# Shaping a minibinder against a Campylobacterales zinc finger domain-containing protein

The target is a zinc finger domain-containing protein from Campylobacterales, possibly just one domain of it. Its site is a long, helical, hydrophobic surface bordered by charged residues, mostly lysines.

Target sequence: MFDIATISTAVGSVKTAIEIAKLIKESSGSLQKAELDLKLAELITSLADVKLQMADIKDALLESENEKKELKAKLALQAKLEFEMPYYWTIEEDGEKDGPFCQLCYDKEKKLIRLQDLQDGEWLCHSCGKLFKDKTYTSRNYY

Starting binder: DELRELFREVAEIFRDPDGSSDNDRRFRAVLMELLEVVRELMELERLAKRLEDDDEDDEEDEQ

Predicted structure:
Amino acid sequence: MFDIATISTAVGSVKTAIEIAKLIKESSGSLQKAELDLKLAELITSLADVKLQMADIKDALLESENEKKELKAKLALQAKLEFEMPYYWTIEEDGEKDGPFCQLCYDKEKKLIRLQDLQDGEWLCHSCGKLFKDKTYTSRNYY
Amino acid sequence: DELRELFREVAEIFRDPDGSSDNDRRFRAVLMELLEVVRELMELERLAKRLEDDDEDDEEDEQ
């Protein structure tokens, strides 16, 4: 979006430079030296404007490319990350699951923290302290 | 597309040879810079369109 507006401005400056160049070419035999020098200076000025606008375009594209790379890396992680209640797994291309990982740490900070198996259906995140219960958990104290 | 036509306009001006005076050499040198600048701007526009297309792609129903 911001680079579209900058490109349109640069295209306009190019058109201005081309019109000056055409005028110089069409009038080359009839212009006095002072008029020719003035037109060349105008052309050089227009060219300098295009070069400055191109520098701005390059900076905007570099920033956009960096943001795209960061977003693409986040999406690639999300694509192999699967939520199977109550926590996350990573699914490798061969279909193997790795995990489980803490939902809270990933959702909040994008960190993959492996849960510790307490072997009674409970899983503990040592980083944030959250306790997760899998399907095998049975609490004798809850009725 | 618009820049491609502008590039051709500059190239036609450059190809139509004039005399060999100092002013003609100055003019040709500036035209060469203009040609390079337009070519570079074409490349920047191409890259910008690639990034814009990636942002607006529908990833749904990829078959």

The 63-residue binder lays two helices along this surface. Each mutant is made from, and compared with, the best design so far, called the parent sequence. All structures and binding effects here are computed predictions, not experimental measurements.

## 1. F27→A + L41→H

With F27→A + L41→H, the binder's predicted hold on the target loosens sharply. In the parent, F27 lies against target A21, I24, K25, L40 and L43, and binder L41 against target A10, V11 and M54. The mutant cannot be placed reliably. Losing either hydrophobic side chain could be responsible.

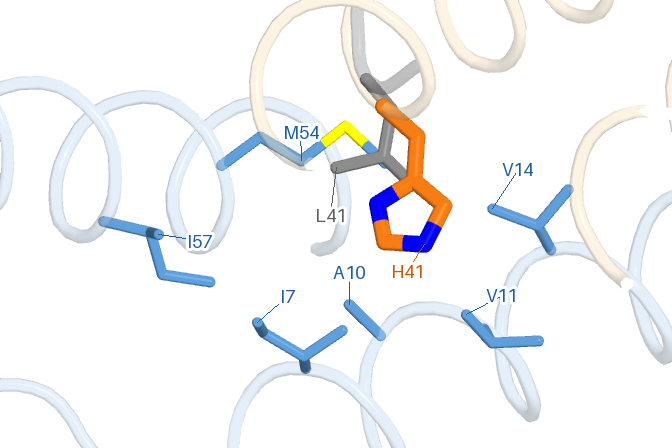
L41→H near target A10, V11 and M54, with the old side chain gray, the new one orange and target residues blue. Throughout, dashed lines are the polar contacts of just the one model drawn; the text counts only contacts that most of the models share.

## 2. A48→G

Mutant A48→G leaves predicted binding about the same, so the parent stays. Alanine only grazes target I7 and L61, and glycine grazes F2 and L61. There seems to be little packing to lose at this second-helix position.

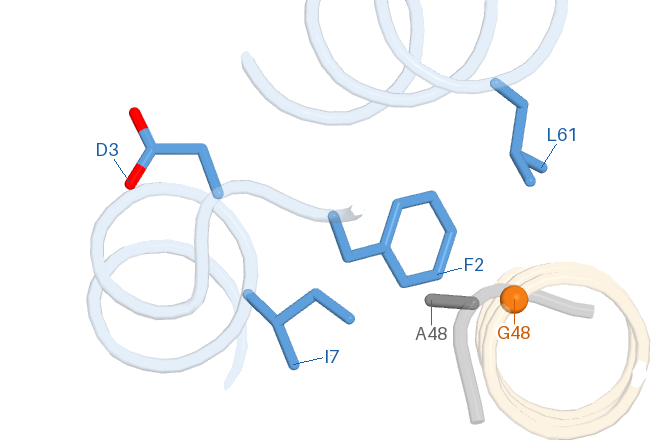
A48→G beside target F2, I7 and L61.

## 3. L34→A

Against the target, the L34→A variant is predicted to perform far worse than the parent sequence. Leucine reaches from the second helix to target A17 and L47, while alanine yields no dependable binding arrangement. A methyl group is probably too small to fill that space.

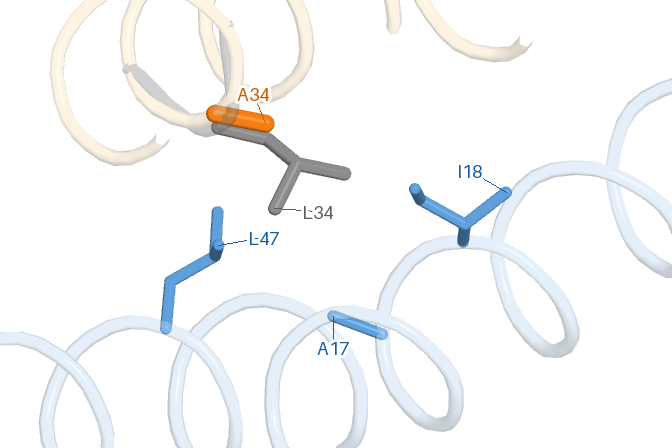
L34→A with target A17, I18 and L47.

## 4. D16→N

The D16→N mutant looks like a wash in the predictions and is not kept. In the binder's connecting loop, aspartate rests against target K25 and makes a backbone hydrogen bond to it. Asparagine hardly reaches that lysine, so these contacts appear dispensable on their own.

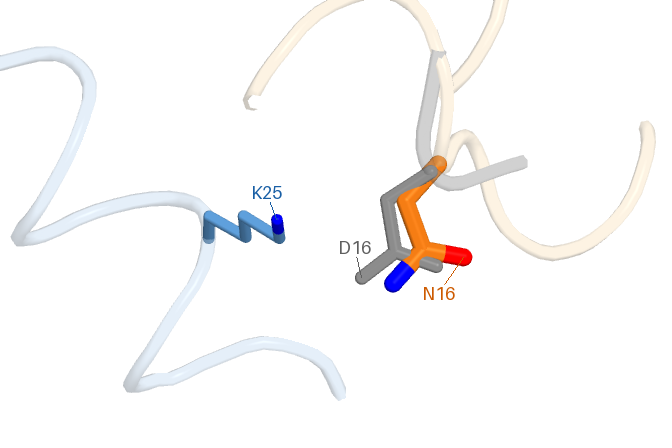
D16→N next to target K25.

## 5. L41→N

Once L41→N is introduced, the modelled interaction weakens greatly. Leucine's packing against target A10, V11 and M54 gives way to a complex too uncertain to interpret. This single mutation shows that position 41 matters independently, probably because burying a polar amide among nonpolar side chains is costly.

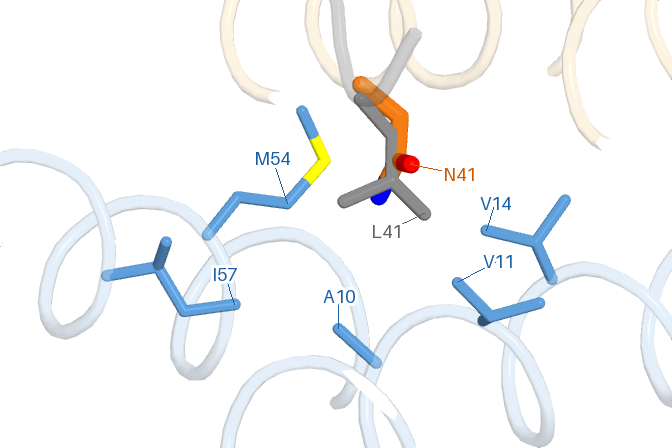
L41→N among target A10, V11, V14 and M54.

## 6. V37→M

With V37→M, the computed hold is essentially unchanged, and valine stays. Both side chains meet target L47, V50, K51 and M54 from the second helix. The flexible methionine apparently fits, but added packing by binder V30 and E33 brings no clear benefit.

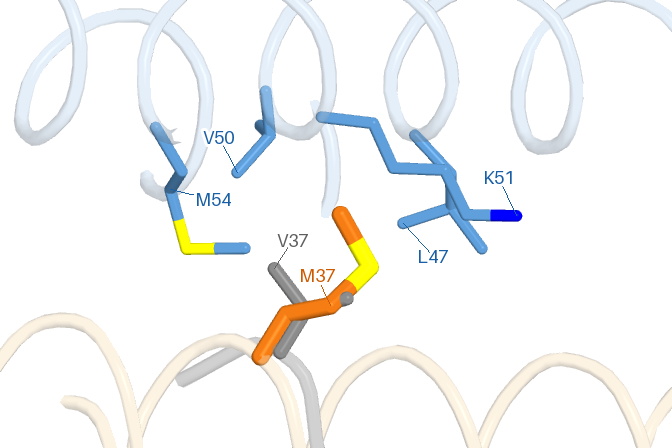
V37→M facing target L47, V50, K51 and M54.

## 7. L44→T + E45→Q

Mutant L44→T + E45→Q shows diminished predicted binding. Binder L44 spans target M54, I57, K58 and L61, whereas threonine retains only I57 and L61. Position 45 skims target I7 either way. Reduced hydrophobic coverage by the second helix is the likelier cause, although the mutations are not separated.

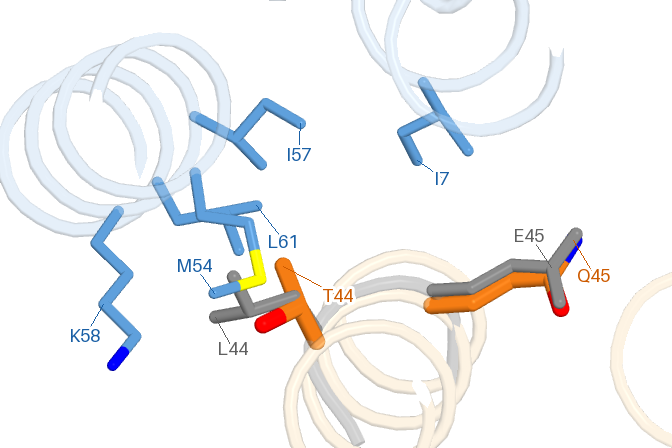
L44→T + E45→Q with target I7, M54, I57, K58 and L61.

## 8. E40→R

Against the target, the E40→R variant is computed to perform on par with the parent sequence, which stays. Arginine keeps glutamate's contact with target M54 but loses the salt bridge to K58. Since even charge reversal is tolerated, that bridge probably contributes little.

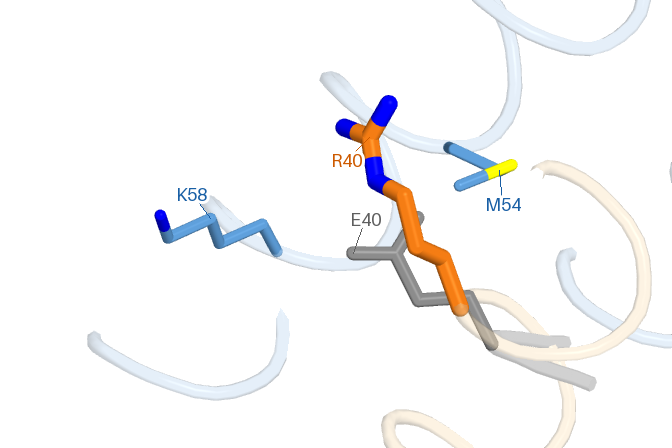
E40→R beside target M54 and K58.

## 9. D16→Y + E40→L

The D16→Y + E40→L mutant looks like an even trade in the model and is set aside. Tyrosine gives up the backbone hydrogen bond to target K25, and leucine touches target M54 without bridging to K58. Both binder positions again appear tolerant.

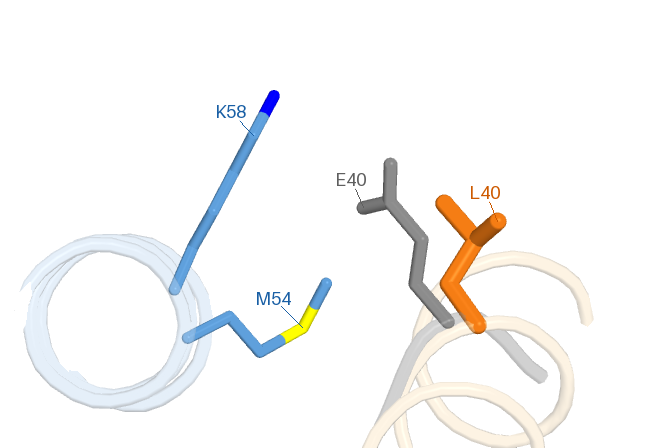
E40→L beside target M54 and K58.

## 10. N23→F

Once N23→F is introduced, the predicted interaction strengthens, and this mutant becomes the parent sequence. Early in the second helix, asparagine contacts only target L36, while phenylalanine also reaches I24 and L40. The ring plausibly covers a hydrophobic patch that was underused. Binder P17 also gains a backbone hydrogen bond to target K25.

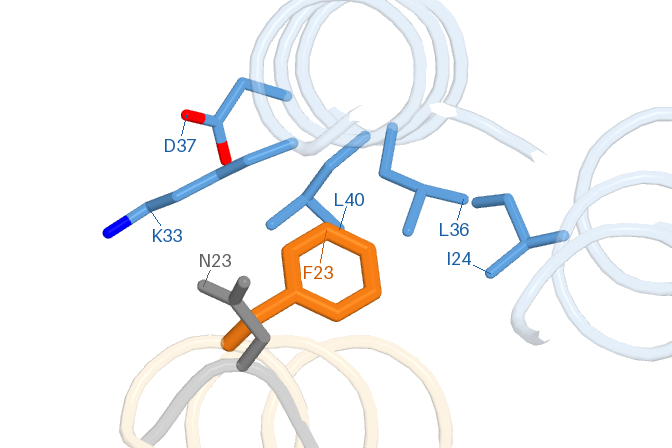
N23→F among target I24, L36 and L40.

## 11. F23→H + R26→D

With F23→H + R26→D, the modelled hold loosens. The more polar histidine keeps target L36 but loses I24 and L40. Aspartate gives up arginine's salt bridge to target D37 and most of its contact with L40. Lost packing, lost charge pairing or both could explain the decline.

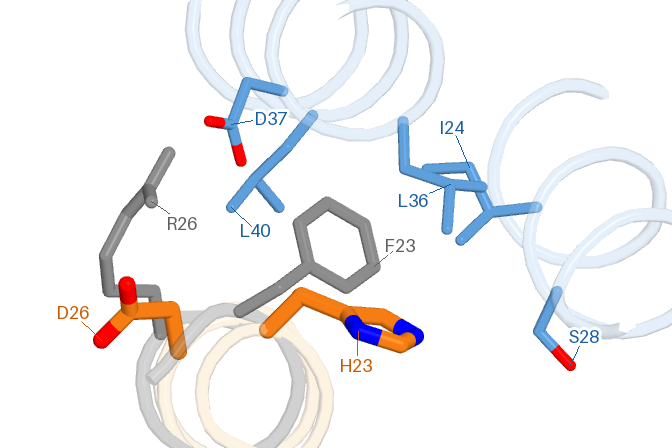
F23→H + R26→D with target I24, L36, D37 and L40.

## 12. V37→A + L47→R

Mutant V37→A + L47→R shows enhanced predicted binding, and both mutations are carried forward. Alanine keeps only target M54 from valine's contacts. Binder L47 merely brushes target L61, whereas arginine lies against it and forms a salt bridge with target E65. Arginine's long stem and charged tip seem suited to this spot, but neither mutation is tested alone.

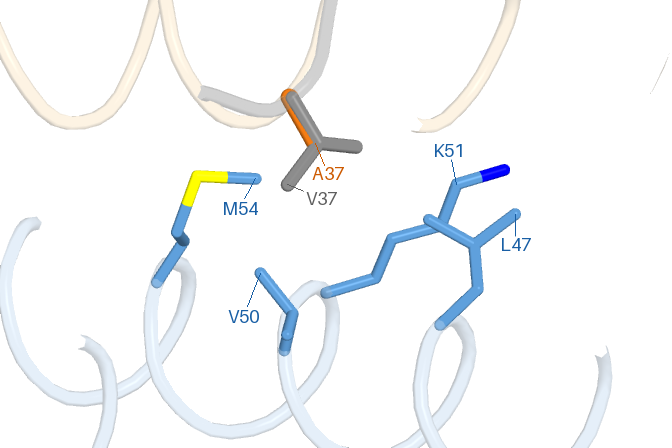
V37→A facing target L47, V50, K51 and M54.

## 13. E60→D

Against the target, the E60→D variant is expected to match the parent sequence, and it is not adopted. Neither acidic residue makes lasting target contact from the binder's tail, which fits the neutral result.

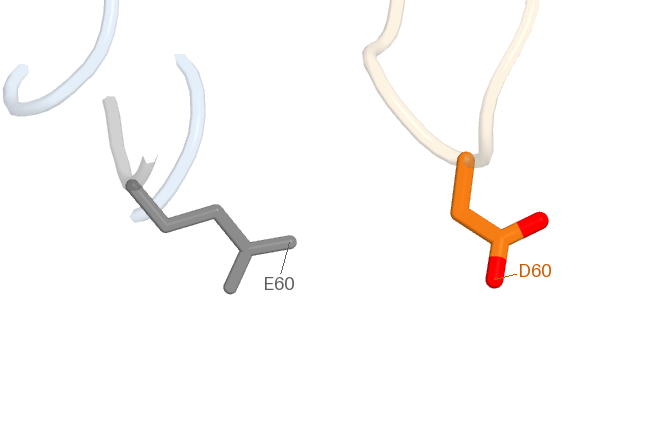
E60→D, with the old binder laid onto the new pose and no target residue close enough to draw.

## 14. F23→I

The F23→I mutant looks like a step backward in the predictions. Isoleucine contacts target K33 and L36 but misses I24 and L40, and binder P17 and D18 lose their polar links to target K25. Hydrophobicity alone seems insufficient here, with the ring's reach and shape probably mattering too.

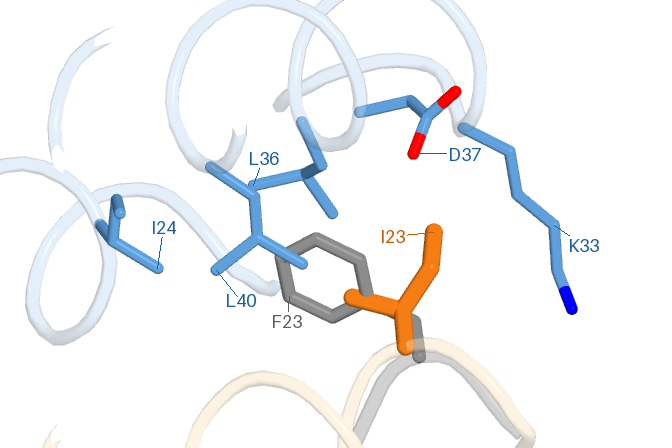
F23→I among target I24, K33, L36 and L40.

## 15. I13→N + R47→Q

Once I13→N + R47→Q is introduced, the computed interaction weakens greatly. First-helix I13 rests against target K22 and K25, whose side chains have nonpolar stems, but asparagine only skims K25. The binder loop's backbone hydrogen bonds to that lysine also vanish. Glutamine loses the bridge to target E65 and most contact with L61. Both ends of the interface suffer, so the blame cannot be divided.

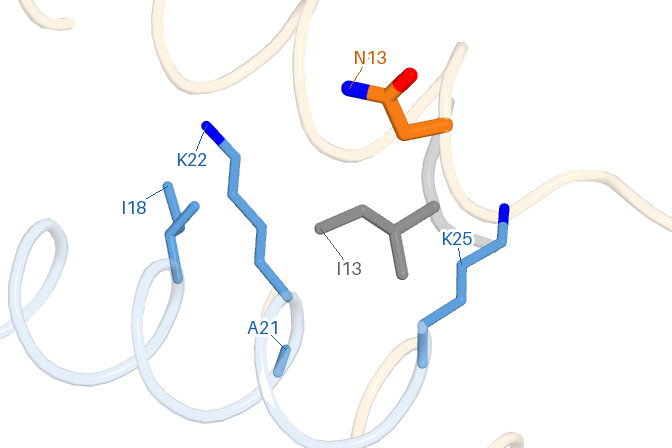
I13→N near target I18, A21, K22 and K25.

## 16. V38→I + E52→L

With V38→I + E52→L, the predicted hold is about the same, and the parent stays. Isoleucine meets target V14 just as valine does. Leucine reaches target I4 where glutamate had no stable partner, while binder P17 loses its hydrogen bond. An added hydrophobic contact need not improve a design.

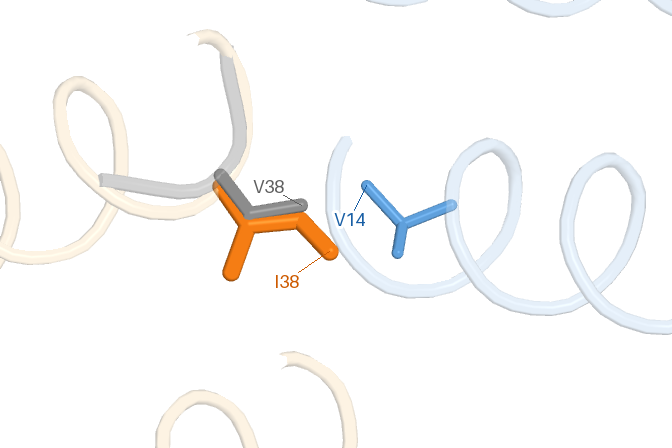
V38→I against target V14.

## 17. L34→Y + E59→K

Mutant L34→Y + E59→K shows diminished binding in the model. Tyrosine keeps target A17 and L47, adds L43, and hydrogen bonds to target S46 and the backbone of L43 and L47. Binder position 59 has no stable partner either way, and binder P17 loses its hydrogen bond. These contacts do not readily explain the decline, though burying a bulky, polar-tipped ring may be costly.

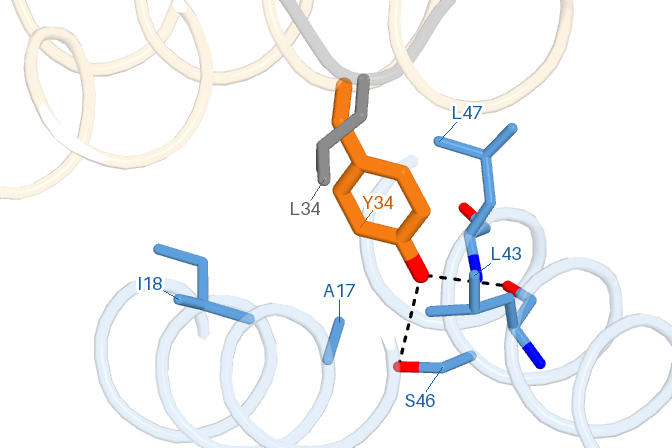
L34→Y among target A17, L43, S46 and L47.

## 18. L44→K + A48→G

Against the target, the L44→K + A48→G variant is predicted to perform far worse than the parent sequence. Binder L44 normally covers target M54, I57, K58 and L61, and binder A48 now touches target F2. The mutant has no trustworthy bound structure. Because A48→G was tolerated in an earlier parent, suspicion falls on placing a positive charge on a hydrophobic patch beside target K58.

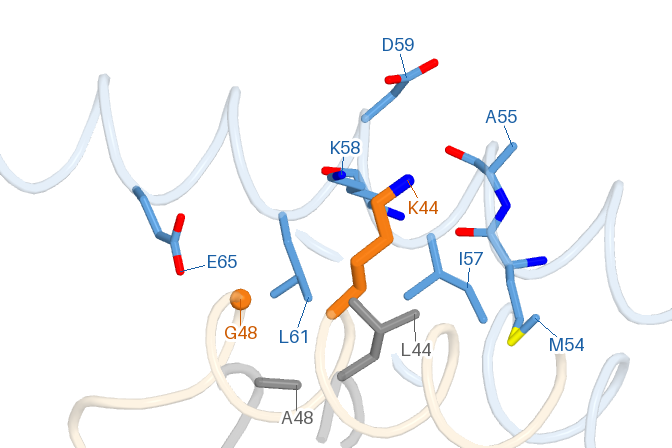
L44→K + A48→G laid onto the earlier design's pose, near target M54, I57, K58 and L61.

## What this target wants from a binder

The best design carries N23→F + V37→A + L47→R. It is predicted to do far better than the start, and its interface is modelled with confidence.

Final binder: DELRELFREVAEIFRDPDGSSDFDRRFRAVLMELLEAVRELMELERRAKRLEDDDEDDEEDEQ

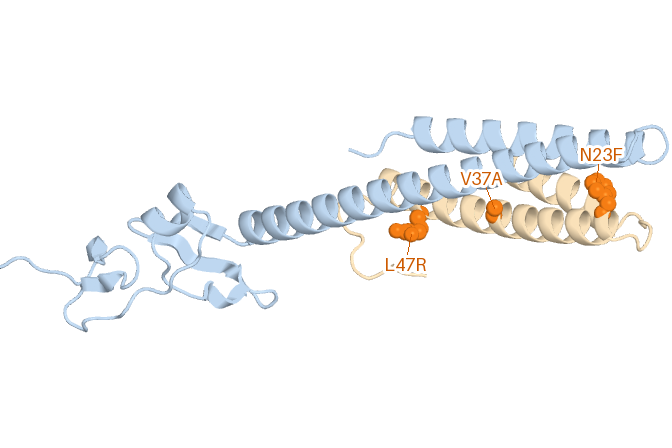
The final complex, with the target pale blue, the binder pale orange and side chains that differ from the start as orange spheres.

The predictions favor a hydrophobic stripe along the binder's second helix, with leucines at 34, 41 and 44. Single mutations support 34 and 41, while the case for 44, like that for keeping F27 and first-helix I13, rests on paired mutations.

At one end, they favor phenylalanine at binder position 23, covering target I24, L36 and L40, with binder R26 retained opposite target D37. At the other, they favor binder R47 against target L61 and E65, at least when accompanied by alanine at 37. Binder positions 16, 38, 40, 52 and 60 tolerate the changes tried.

The changes to avoid, by these predictions, are shrinking the core side chains or making them polar or charged, replacing the ring at 23 with histidine or isoleucine, and probably putting tyrosine at 34.